# An antibody interface on an anti-sigma factor antagonist

The target, an anti-sigma factor antagonist from Nitrospirota (possibly one domain of it): MRIAQRTNRDAVIFEITDEFTYSTRKEFTAAVEKVKQAGCRHLILNLRLVTFIDSAGIGLIALTAQQFQIEHRTLSLVGAQGTVKQTLELANIPKMVPLYPTDEAAVARRAA

The starting antibody Fv: VH: QVQLQQSDAELVKPGASVKISCKASGYTFTRIIFHWVKQKPEQGLEWIGYIRTRNGKAKYNEKFKGKATLTADKSSSTAYMQLNSLTSEDSAVYFCKMEVLQYWGQGTTLTVSS VL: DIVMTQSQKFMSTSLGNRVSVTCKASQNVGFYLAWFQQKPGQSPKTLIYSAQFRNSGVPDRFTGSGSGTDFTLTINNVQSEDLAEYFCQQFNNFPYTFGGGTKLEIK

A model of the two together, with the target as the first chain:
């Protein structure tokens, strides 16, 4: 896993590359905590470059979404494709975290 | 839509080998981790190992090293488990399962009988 | 190996009741636990992933809770189709291990 961070208006964007798995859980959790402590109110997980996600990765998204809801923060997913998108849908993730085609769509929804 | 279809039940003699297949459809094969699970009557479920179809790498429960060999064939969208040197203790139902999805194969019953 | 213990092998209940199936890990497994349902003559079906989240198509009456070592699957408003065996599995450490199962009977 590699996480490149950038900003779009009021959102912090994690561009996640390669695998989102059990072996990368601590890197992801640490990155989320760091942006929360820096005052992030809207986090976007850009999954466009994710090639594989396992049960631990799915669980981390779901747990992060639950924590963000309690803390009145917004989590959005963008760019999931192919089997990653299919996997998220079968794990019922869209009921917890909105899935958008692009960063701009996720930011626009928040601004409304 | 997503389906794991396993090979038919097998009746084999002790000392033989068997190769159980699990064909995936409705999902991109190279993005699958296949798990294999043994279920004996009265003994519940045991995890055998997994194979990543992306690179063919397998991870085994130490209990099944030497007994089981996991392989995958992209051209046929099929994962395989070979069981060697069969004994009556290998008589069980064997399942394949996708890691992150709710889909299990229908099971393959193996009977090792003299 | 992490031992997963389901202390009750059999449970009996009536339609509409609430039942709780427990699972205890010999070591801390965090949230890395799943619950499976196996109906008679069928393959297992995943109900709950990461201790508390339902897969798509799983009815809301199934809820998972707990973390670390103590986990519970709660079935509210039990229906006749809930007649099954229920297993937990940890996926925190290799080898992945299952609980011994709990058979739910409906009077």
């Amino acid at each position: 896993m590699r996480i490149a961070q950038r900003t779009n208006r009021d959102a912090v964007i994690f561009e996640i590359t390669d695998e989102f798995t059990y072996s990368t859980r601590k890197e992801f959790t640490a990155a989320v905590e760091k942006v929360k402590q820096a005052g992030c109110r809207h986090l976007i997980l850009n999954l466009r470059l994710v090639t594989f996600i396992d049960s631990a990765g799915i669980g981390l998204i779901a747990l992060t979404a639950q924590q963000f809801q309690i803390e009145h923060r917004t989590l959005s997913l963008v760019g999931a494709q192919g089997t990653v998108k299919q996997t998220l849908e079968l794990a019922n993730i869209p009921k917890m975290v909105p899935l958008y085609p692009t960063d701009e769509a996720a930011v626009a929804r928040r601004a409304a | 839509q997503v389906q794991l279809q396993q090979s038919d039940a097998e009746l084999v003699k002790p000392g033989a080998s068997v190769k159980i297949s699990c064909k995936a459809s409705g999902y991109t094969f190279t993005r699958i981790i296949f798990h294999w699970v043994k279920q004996k009557p009265e003994q519940g479920l045991e995890w055998i190992g997994y194979i990543r179809t992306r690179n063919g790498k397998a991870k085994y429960n130490e209990k099944f090293k030497g007994k089981a060999t996991l392989t995958a064939d992209k051209s046929s969208s099929t994962a395989y488990m070979q069981l060697n040197s069969l004994t009556s203790e290998d008589s069980a139902v064997y399942f394949c399962k996708m890691e992150v999805l709710q889909y299990w194969g229908q099971g393959t019953t193996l009977t090792v009988s003299s | 190996d992490i031992v997963m213990t389901q202390s009750q092998k059999f449970m009996s209940t009536s339609l509409g009741n609430r039942v709780s199936v427990t699972c205890k890990a010999s070591q801390n497994v965090g949230f890395y636990l799943a619950w499976f349902q196996q109906k008679p003559g069928q393959s297992p079906k995943t109900l709950i992933y990461s201790a508390q989240f339902r897969n798509s198509g799983v009815p809301d009456r199934f809820t998972g809770s707990g973390s670390g070592t103590d986990f519970t699957l709660t079935i509210n408003n039990v229906q006749s189709e809930d007649l099954a065996e229920y297993f937990c599995q940890q996926f925190n450490n290799f080898p992945y291990t299952f609980g011994g199962g709990t058979k739910l009977e409906i009077k």

The site centered on two helical stretches of the target, Ser55 to Gln66 and Thr83 to Ala91, bordered by loop residues including Tyr22, Thr51 to Asp54, and Asn92. Numbering runs sequentially along each chain rather than following an antibody scheme.

All structures here were modeled, and every binding outcome is a prediction from those models rather than a measurement. Each candidate was built from, and compared with, the working design, the best one up to that point.

## CDR-L2 and the neighboring framework

The first candidate carried light-chain Asn55→Tyr. The asparagine had only grazed target Leu90, Ala91 and Asn92. Predicted affinity increased, and this became the working design. The tyrosine settled against target Ala91, and its broad ring probably covered that nonpolar spot better, although some contacts with target Ser55 and Leu90 disappeared elsewhere.

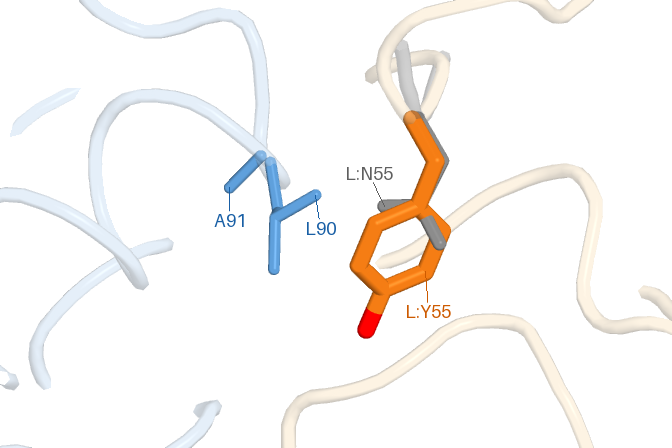
Light-chain Asn55→Tyr, with the old side chain in gray, the new one in orange, and target Leu90 and Ala91 in blue. In every panel, a dashed line is a polar contact in that particular model; the description keeps to bonds found in a majority of the models.

Next came light-chain Tyr49→Val. This framework tyrosine lay against target Ile58, Gly59 and Ala91 and hydrogen-bonded to the Ala91 backbone. By the model, the candidate was far less likely to bind, and it was dropped. No reliable pose emerged, but valine presumably was too short to bridge the helices and had no hydroxyl to offer.

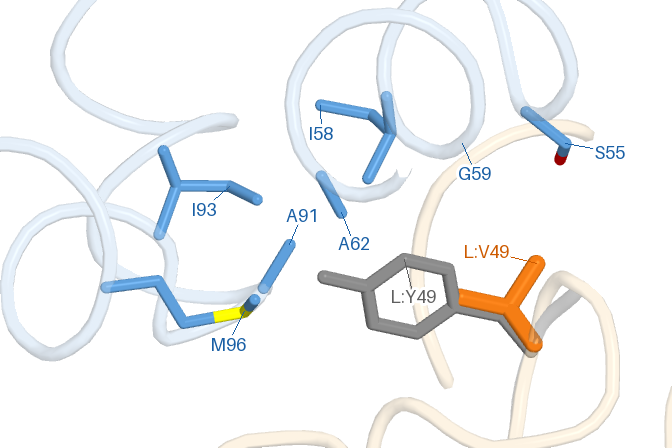
Light-chain Tyr49→Val, shown with target residues including Ile58, Gly59 and Ala91.

Light-chain Phe53→Ile replaced a ring that rested on target Ala62, Leu63 and Met96. Predicted affinity fell sharply, so phenylalanine stayed. Isoleucine reached Ala62 and Met96 but missed Leu63, and light-chain Tyr49 lost target Gly59. A branched side chain apparently could not cover this hydrophobic patch as a flat ring did.

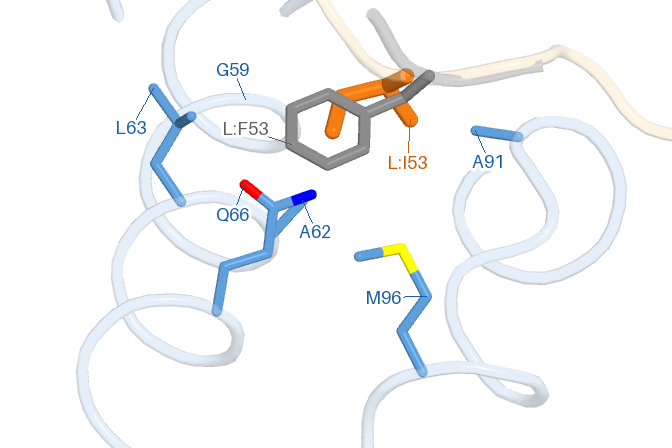
Light-chain Phe53→Ile amid target residues including Ala62, Leu63 and Met96.

## CDR-H1 at target Thr51

Heavy-chain Arg31→Lys changed a residue that touched target Thr51 and Thr83 and hydrogen-bonded to the Thr51 backbone. The model made this candidate more likely to bind, and the swap was kept. Lysine preserved the charge, the hydrogen bond and the Thr83 contact, while no longer nestling against Thr51. Its slimmer tip may have fitted more easily, but the contacts did not explain the gain.

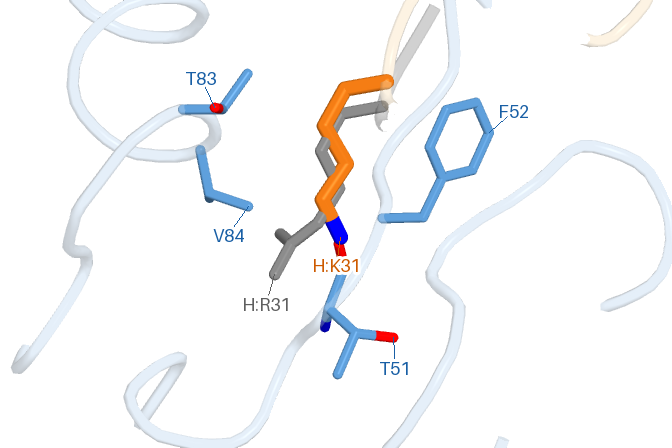
Heavy-chain Arg31→Lys beside target Thr51, Phe52, Thr83 and Val84.

## Around target Leu90 and Ala91

One candidate paired heavy-chain Leu101→Val with light-chain Tyr49→Gln. The leucine had touched target Thr87 and Leu90, while the tyrosine bridged Ile58, Gly59 and Ala91. A large decrease in predicted affinity ruled the pair out. Valine retained only Leu90, and glutamine traded the tyrosine's contacts for a hydrogen bond to the target Ser55 backbone. Losing the ring was a plausible cause, though the valine may have contributed.

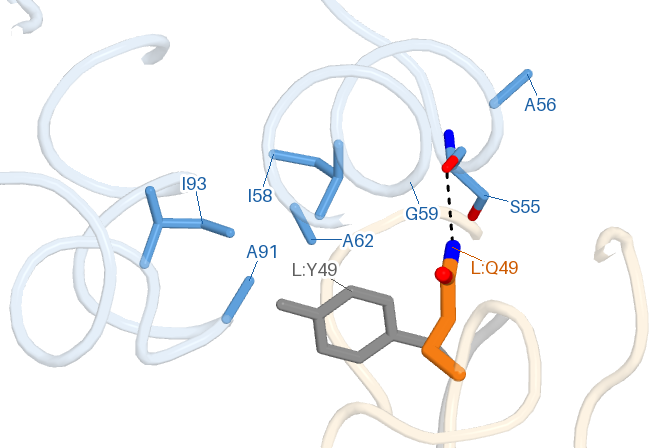
Light-chain Tyr49→Gln, with target residues including Ser55, Ile58, Gly59 and Ala91.

Light-chain Arg54→Tyr altered a residue that merely brushed target Ala91 and Asn92. The candidate was far less likely to bind, by the model, and was discarded. Tyrosine made equally faint contact, so the interface offered no explanation. Arginine may have helped hold the binder's own loop in shape.

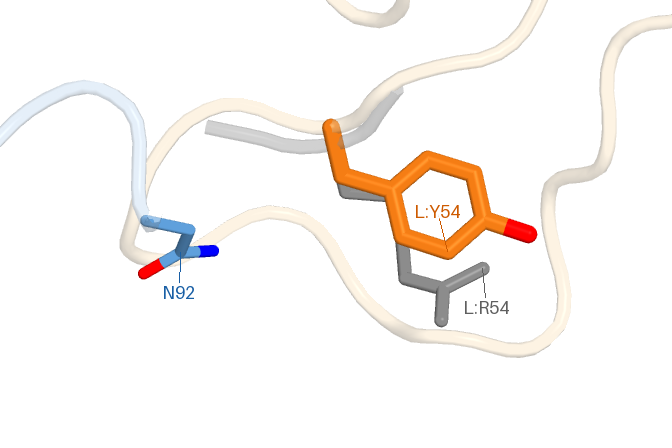
Light-chain Arg54→Tyr near target Asn92.

Light-chain Tyr49→Phe removed just the hydroxyl that bonded to the target Ala91 backbone. Predicted affinity decreased, and tyrosine was retained. The ring still met target Ile58, Gly59 and Ala91. Since the drop was smaller than with valine, both the ring and its hydrogen bond seemed to contribute.

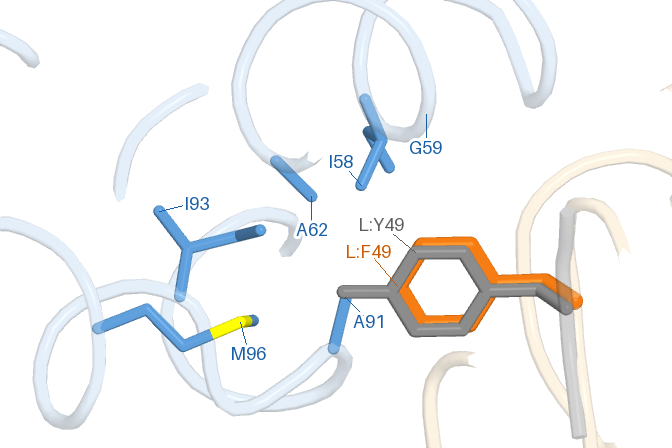
Light-chain Tyr49→Phe among target residues including Ile58, Gly59 and Ala91.

In light-chain Ser56→Asp, the original serine leaned on target Leu90 and shared a backbone-to-backbone hydrogen bond with it. Predicted affinity was essentially unchanged, and the swap was not adopted. Aspartate kept both interactions, and the light-chain Arg54 backbone gained a bond to target Asn92. A bond between backbones needs no particular side chain, which probably explained the tolerance.

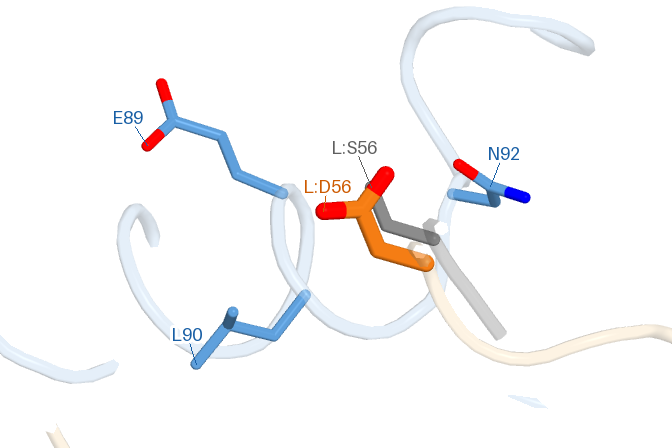
Light-chain Ser56→Asp next to target Glu89, Leu90 and Asn92.

Light-chain Ser56→Asp, at that same Leu90 contact, was then combined with light-chain Ser50→Phe, whose serine had skimmed target Ser55 and Gly59. The modeled likelihood of binding held steady, and neither swap was kept. Aspartate behaved as before, while phenylalanine spread over target Ala56, Gly59, Leu60 and Leu63. This extra hydrophobic contact brought no evident benefit, perhaps because accommodating the ring had its own cost.

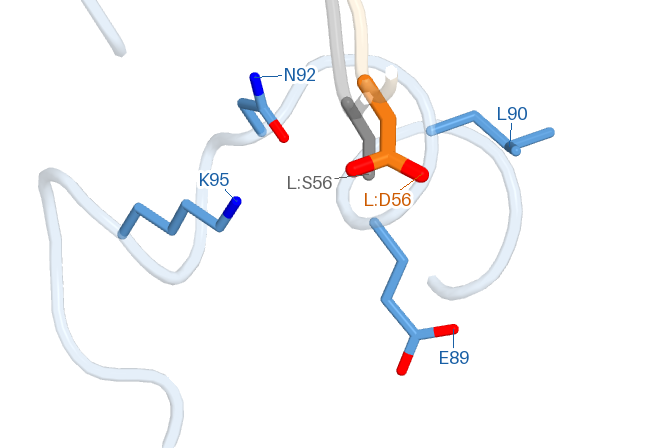
Light-chain Ser56→Asp with target Glu89, Leu90, Asn92 and Lys95.

## Along the helix from target Ser55 to Gln66

Light-chain Phe31→Tyr added a hydroxyl to a ring lying against target Leu63. Predicted affinity stayed about the same, as the ring had already been present, and the working design kept phenylalanine. Tyrosine held the Leu63 contact, and its hydroxyl apparently found no partner on the target.

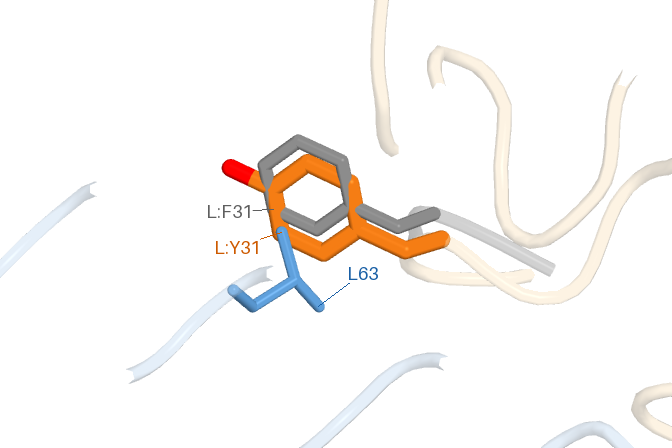
Light-chain Phe31→Tyr beside target Leu63.

Light-chain Tyr32→Phe came together with light-chain Phe53→Leu. The tyrosine had touched target Tyr22 and Ala56, and the phenylalanine Ala62, Leu63 and Met96. The model rated binding far less likely, and both swaps were dropped. The new phenylalanine lost target Tyr22, leucine missed Leu63, and light-chain Tyr49 again lost Gly59. The resemblance to the isoleucine result suggested that the missing ring mattered, although the two swaps could not be separated.

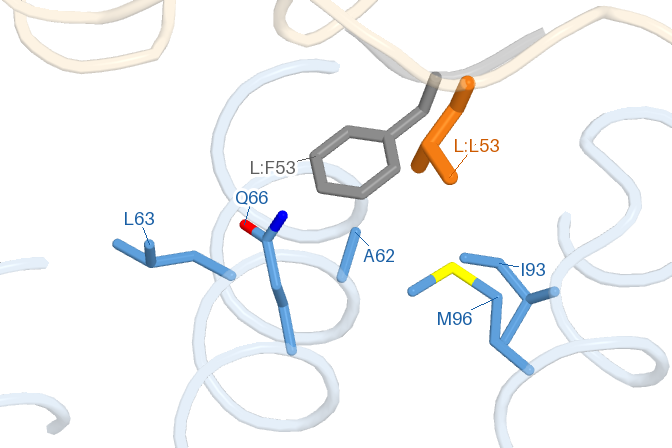
Light-chain Phe53→Leu with target residues including Ala62, Leu63 and Met96.

Another candidate combined heavy-chain Val100→Pro, light-chain Phe31→Tyr and light-chain Gln52→Leu. The valine had contacted target Asp54, Ser55 and Thr87, the phenylalanine had touched Leu63, and the glutamine had hydrogen-bonded to Gln66. Predicted affinity rose, and all three entered the working design.

Proline met target Asp54, Ile58 and Thr87, tyrosine stayed on Leu63, and leucine gave up the hydrogen bond, only grazing Leu63 and Gln66. Proline may have stiffened CDR-H3 in a useful shape. The tyrosine swap had been neutral alone, but neither of the others was isolated, so the credit remained shared.

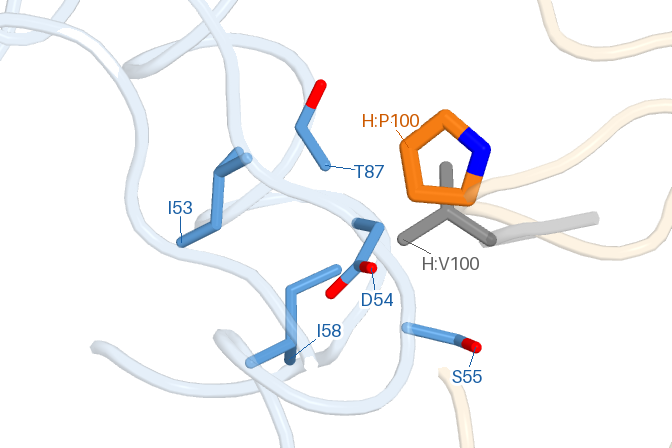
Heavy-chain Val100→Pro with target Ile53, Asp54, Ser55, Ile58 and Thr87.

## The heavy-chain loops and CDR-L3

Heavy-chain Gly26→Leu, Tyr27→Leu and Ile33→Val were tried together. The glycine backbone had bonded to target Gln86, the tyrosine had touched Thr83 and Gln86 and bonded to Thr87, and the isoleucine had rested on Phe52. Predicted affinity decreased, and the set was abandoned. Valine kept Phe52, but neither leucine held a stable contact, and heavy-chain Lys31 lost target Thr51 and Thr83. CDR-H1 seemed to have loosened, though no single swap could be blamed.

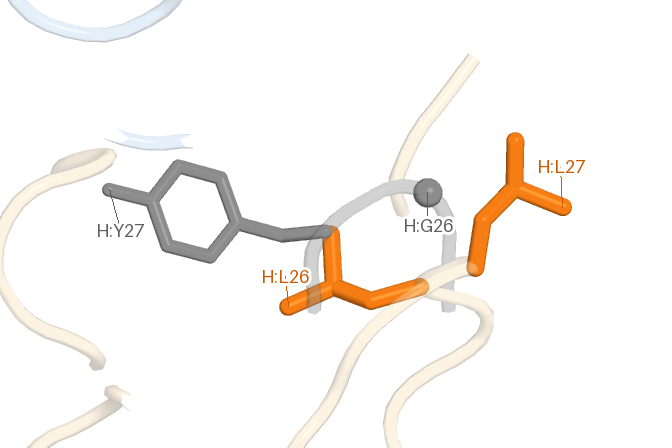
Heavy-chain Tyr27→Leu and Gly26→Leu, with the old binder laid onto the new pose and no target residue near enough to draw.

Light-chain Asn92→Glu replaced a residue that hydrogen-bonded to target Tyr22 through both backbone and side chain. By the model, binding was about as likely as before, so asparagine remained. Glutamate kept a side-chain bond but lost the backbone one, suggesting that either polar group could serve here.

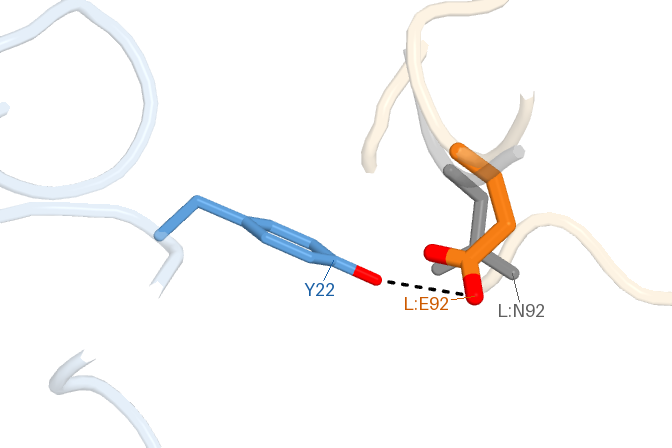
Light-chain Asn92→Glu beside target Tyr22.

Heavy-chain Glu99→Asp was paired with light-chain Phe91→Ser. The glutamate touched and hydrogen-bonded to target Ser55 while sitting near the like charge of Asp54, and the phenylalanine by then only brushed target Tyr22. An increase in predicted affinity made this the working design.

Aspartate bonded to both the side chain and backbone of target Ser55, though it remained near Asp54. Serine stayed at the fringe of target Tyr22, and the light-chain Arg54 backbone gained a bond to target Asn92. The shorter acid may have fitted Ser55 better, or removing the ring may have eased crowding.

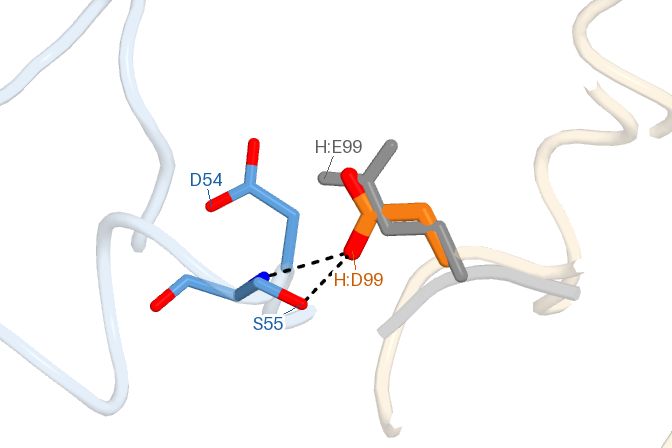
Heavy-chain Glu99→Asp next to target Asp54 and Ser55.

## Aromatic contacts on the two helices

Heavy-chain Tyr27→Phe took the hydroxyl from a residue that lay on target Thr83 and Gln86 and bonded to Thr87. Predicted affinity hardly moved, and tyrosine stayed. The ring kept its contacts, while the Thr87 bond and one from heavy-chain Thr28 to target Thr83 vanished. This hydroxyl seemed dispensable, unlike that of light-chain Tyr49.

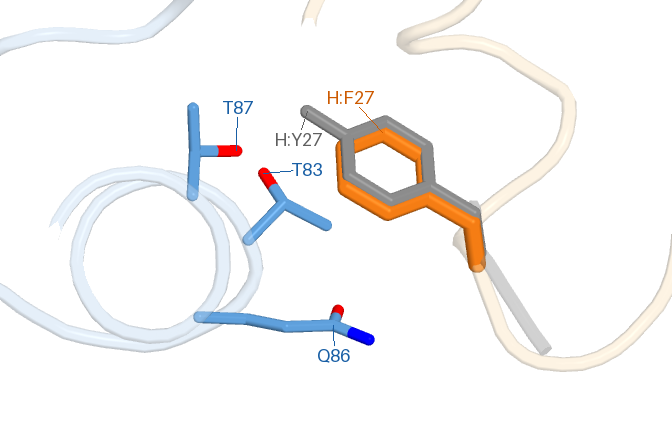
Heavy-chain Tyr27→Phe with target Thr83, Gln86 and Thr87.

Light-chain Phe53→Ile was repeated on the updated working design, where the ring still covered target Ala62, Leu63 and Met96. Predicted affinity dropped steeply, and the swap was rejected. Isoleucine again missed Leu63, and light-chain Asn92 lost its side-chain bond to target Tyr22. The improvements elsewhere apparently had not reduced the need for this ring.

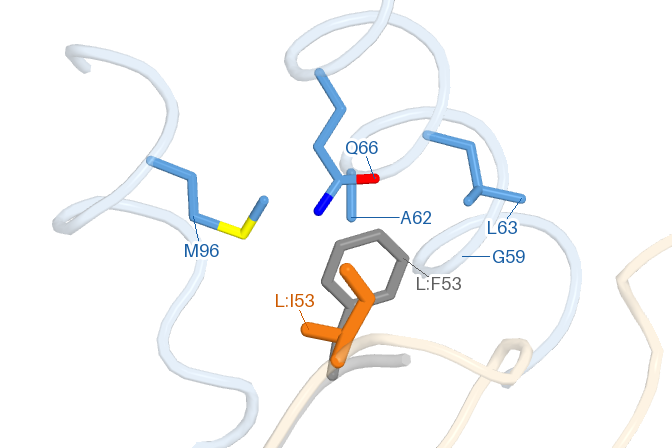
Light-chain Phe53→Ile with target residues including Ala62, Leu63 and Met96.

Heavy-chain Pro100→Gly was combined with light-chain Tyr49→Phe. The proline sat against target Asp54 and Thr87, and the tyrosine bridged Ile58, Gly59 and Ala91, bonding to the Ala91 backbone. The candidate was less likely to bind, by the model, and was set aside. Glycine only skimmed target Ser55 and Ile58, while phenylalanine kept the ring contacts without the hydrogen bond. That phenylalanine swap had already been unfavorable alone, so any cost of glycine remained uncertain.

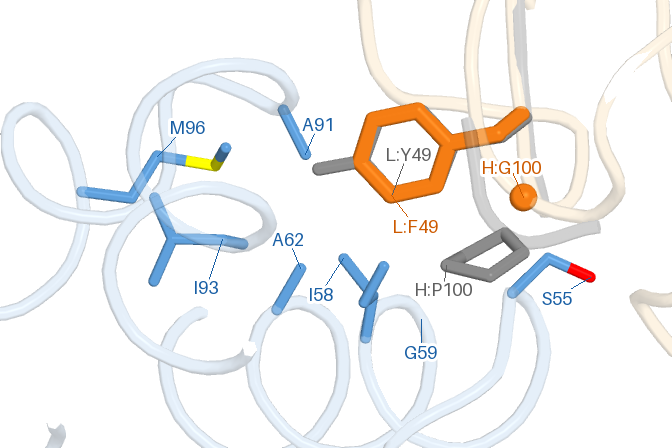
Light-chain Tyr49→Phe and heavy-chain Pro100→Gly, with target residues including Ser55, Ile58, Gly59 and Ala91.

## The whole interface

The best design overall carried heavy-chain Arg31→Lys, Glu99→Asp and Val100→Pro, with light-chain Phe31→Tyr, Gln52→Leu, Asn55→Tyr and Phe91→Ser. Its predicted affinity was far higher than that of the starting design, and its interface was modeled with confidence.

Its sequence: VH: QVQLQQSDAELVKPGASVKISCKASGYTFTKIIFHWVKQKPEQGLEWIGYIRTRNGKAKYNEKFKGKATLTADKSSSTAYMQLNSLTSEDSAVYFCKMDPLQYWGQGTTLTVSS VL: DIVMTQSQKFMSTSLGNRVSVTCKASQNVGYYLAWFQQKPGQSPKTLIYSALFRYSGVPDRFTGSGSGTDFTLTINNVQSEDLAEYFCQQSNNFPYTFGGGTKLEIK

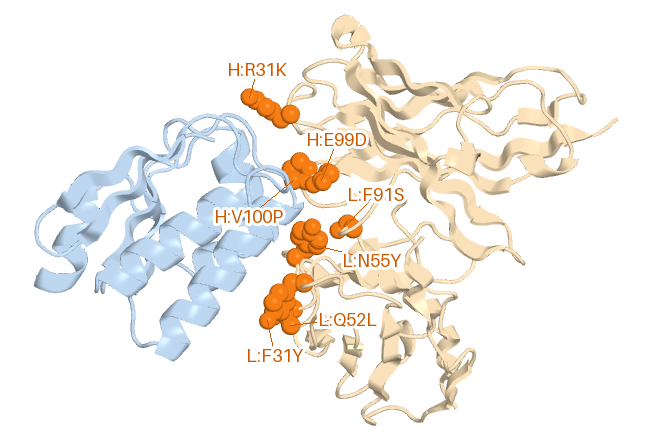
The whole final complex, with the target in pale blue, the binder in pale orange, and side chains that differ from the start as orange spheres.

Above all, the predictions favored light-chain aromatic rings over the target's helices. They favored Tyr49 across target Ile58, Gly59 and Ala91, with its hydroxyl bonded to the Ala91 backbone, Phe53 over target Ala62, Leu63 and Met96, and Tyr55 against target Ala91.

On the heavy chain, they favored lysine at position 31, near target Thr51. Asp99 at target Ser55 and Pro100 against target Asp54 and Thr87 also belonged to improved designs, though only alongside other swaps. Either phenylalanine or tyrosine suited heavy-chain position 27 and light-chain position 31, and light-chain positions 56 and 92 tolerated an acid.

The predictions argued against removing the ring or hydroxyl of light-chain Tyr49, putting an aliphatic side chain at light-chain position 53, and changing heavy-chain Gly26, Tyr27 and Ile33 together as tried here. They also disfavored replacing light-chain Arg54 with tyrosine, even though that arginine made little direct contact with the target.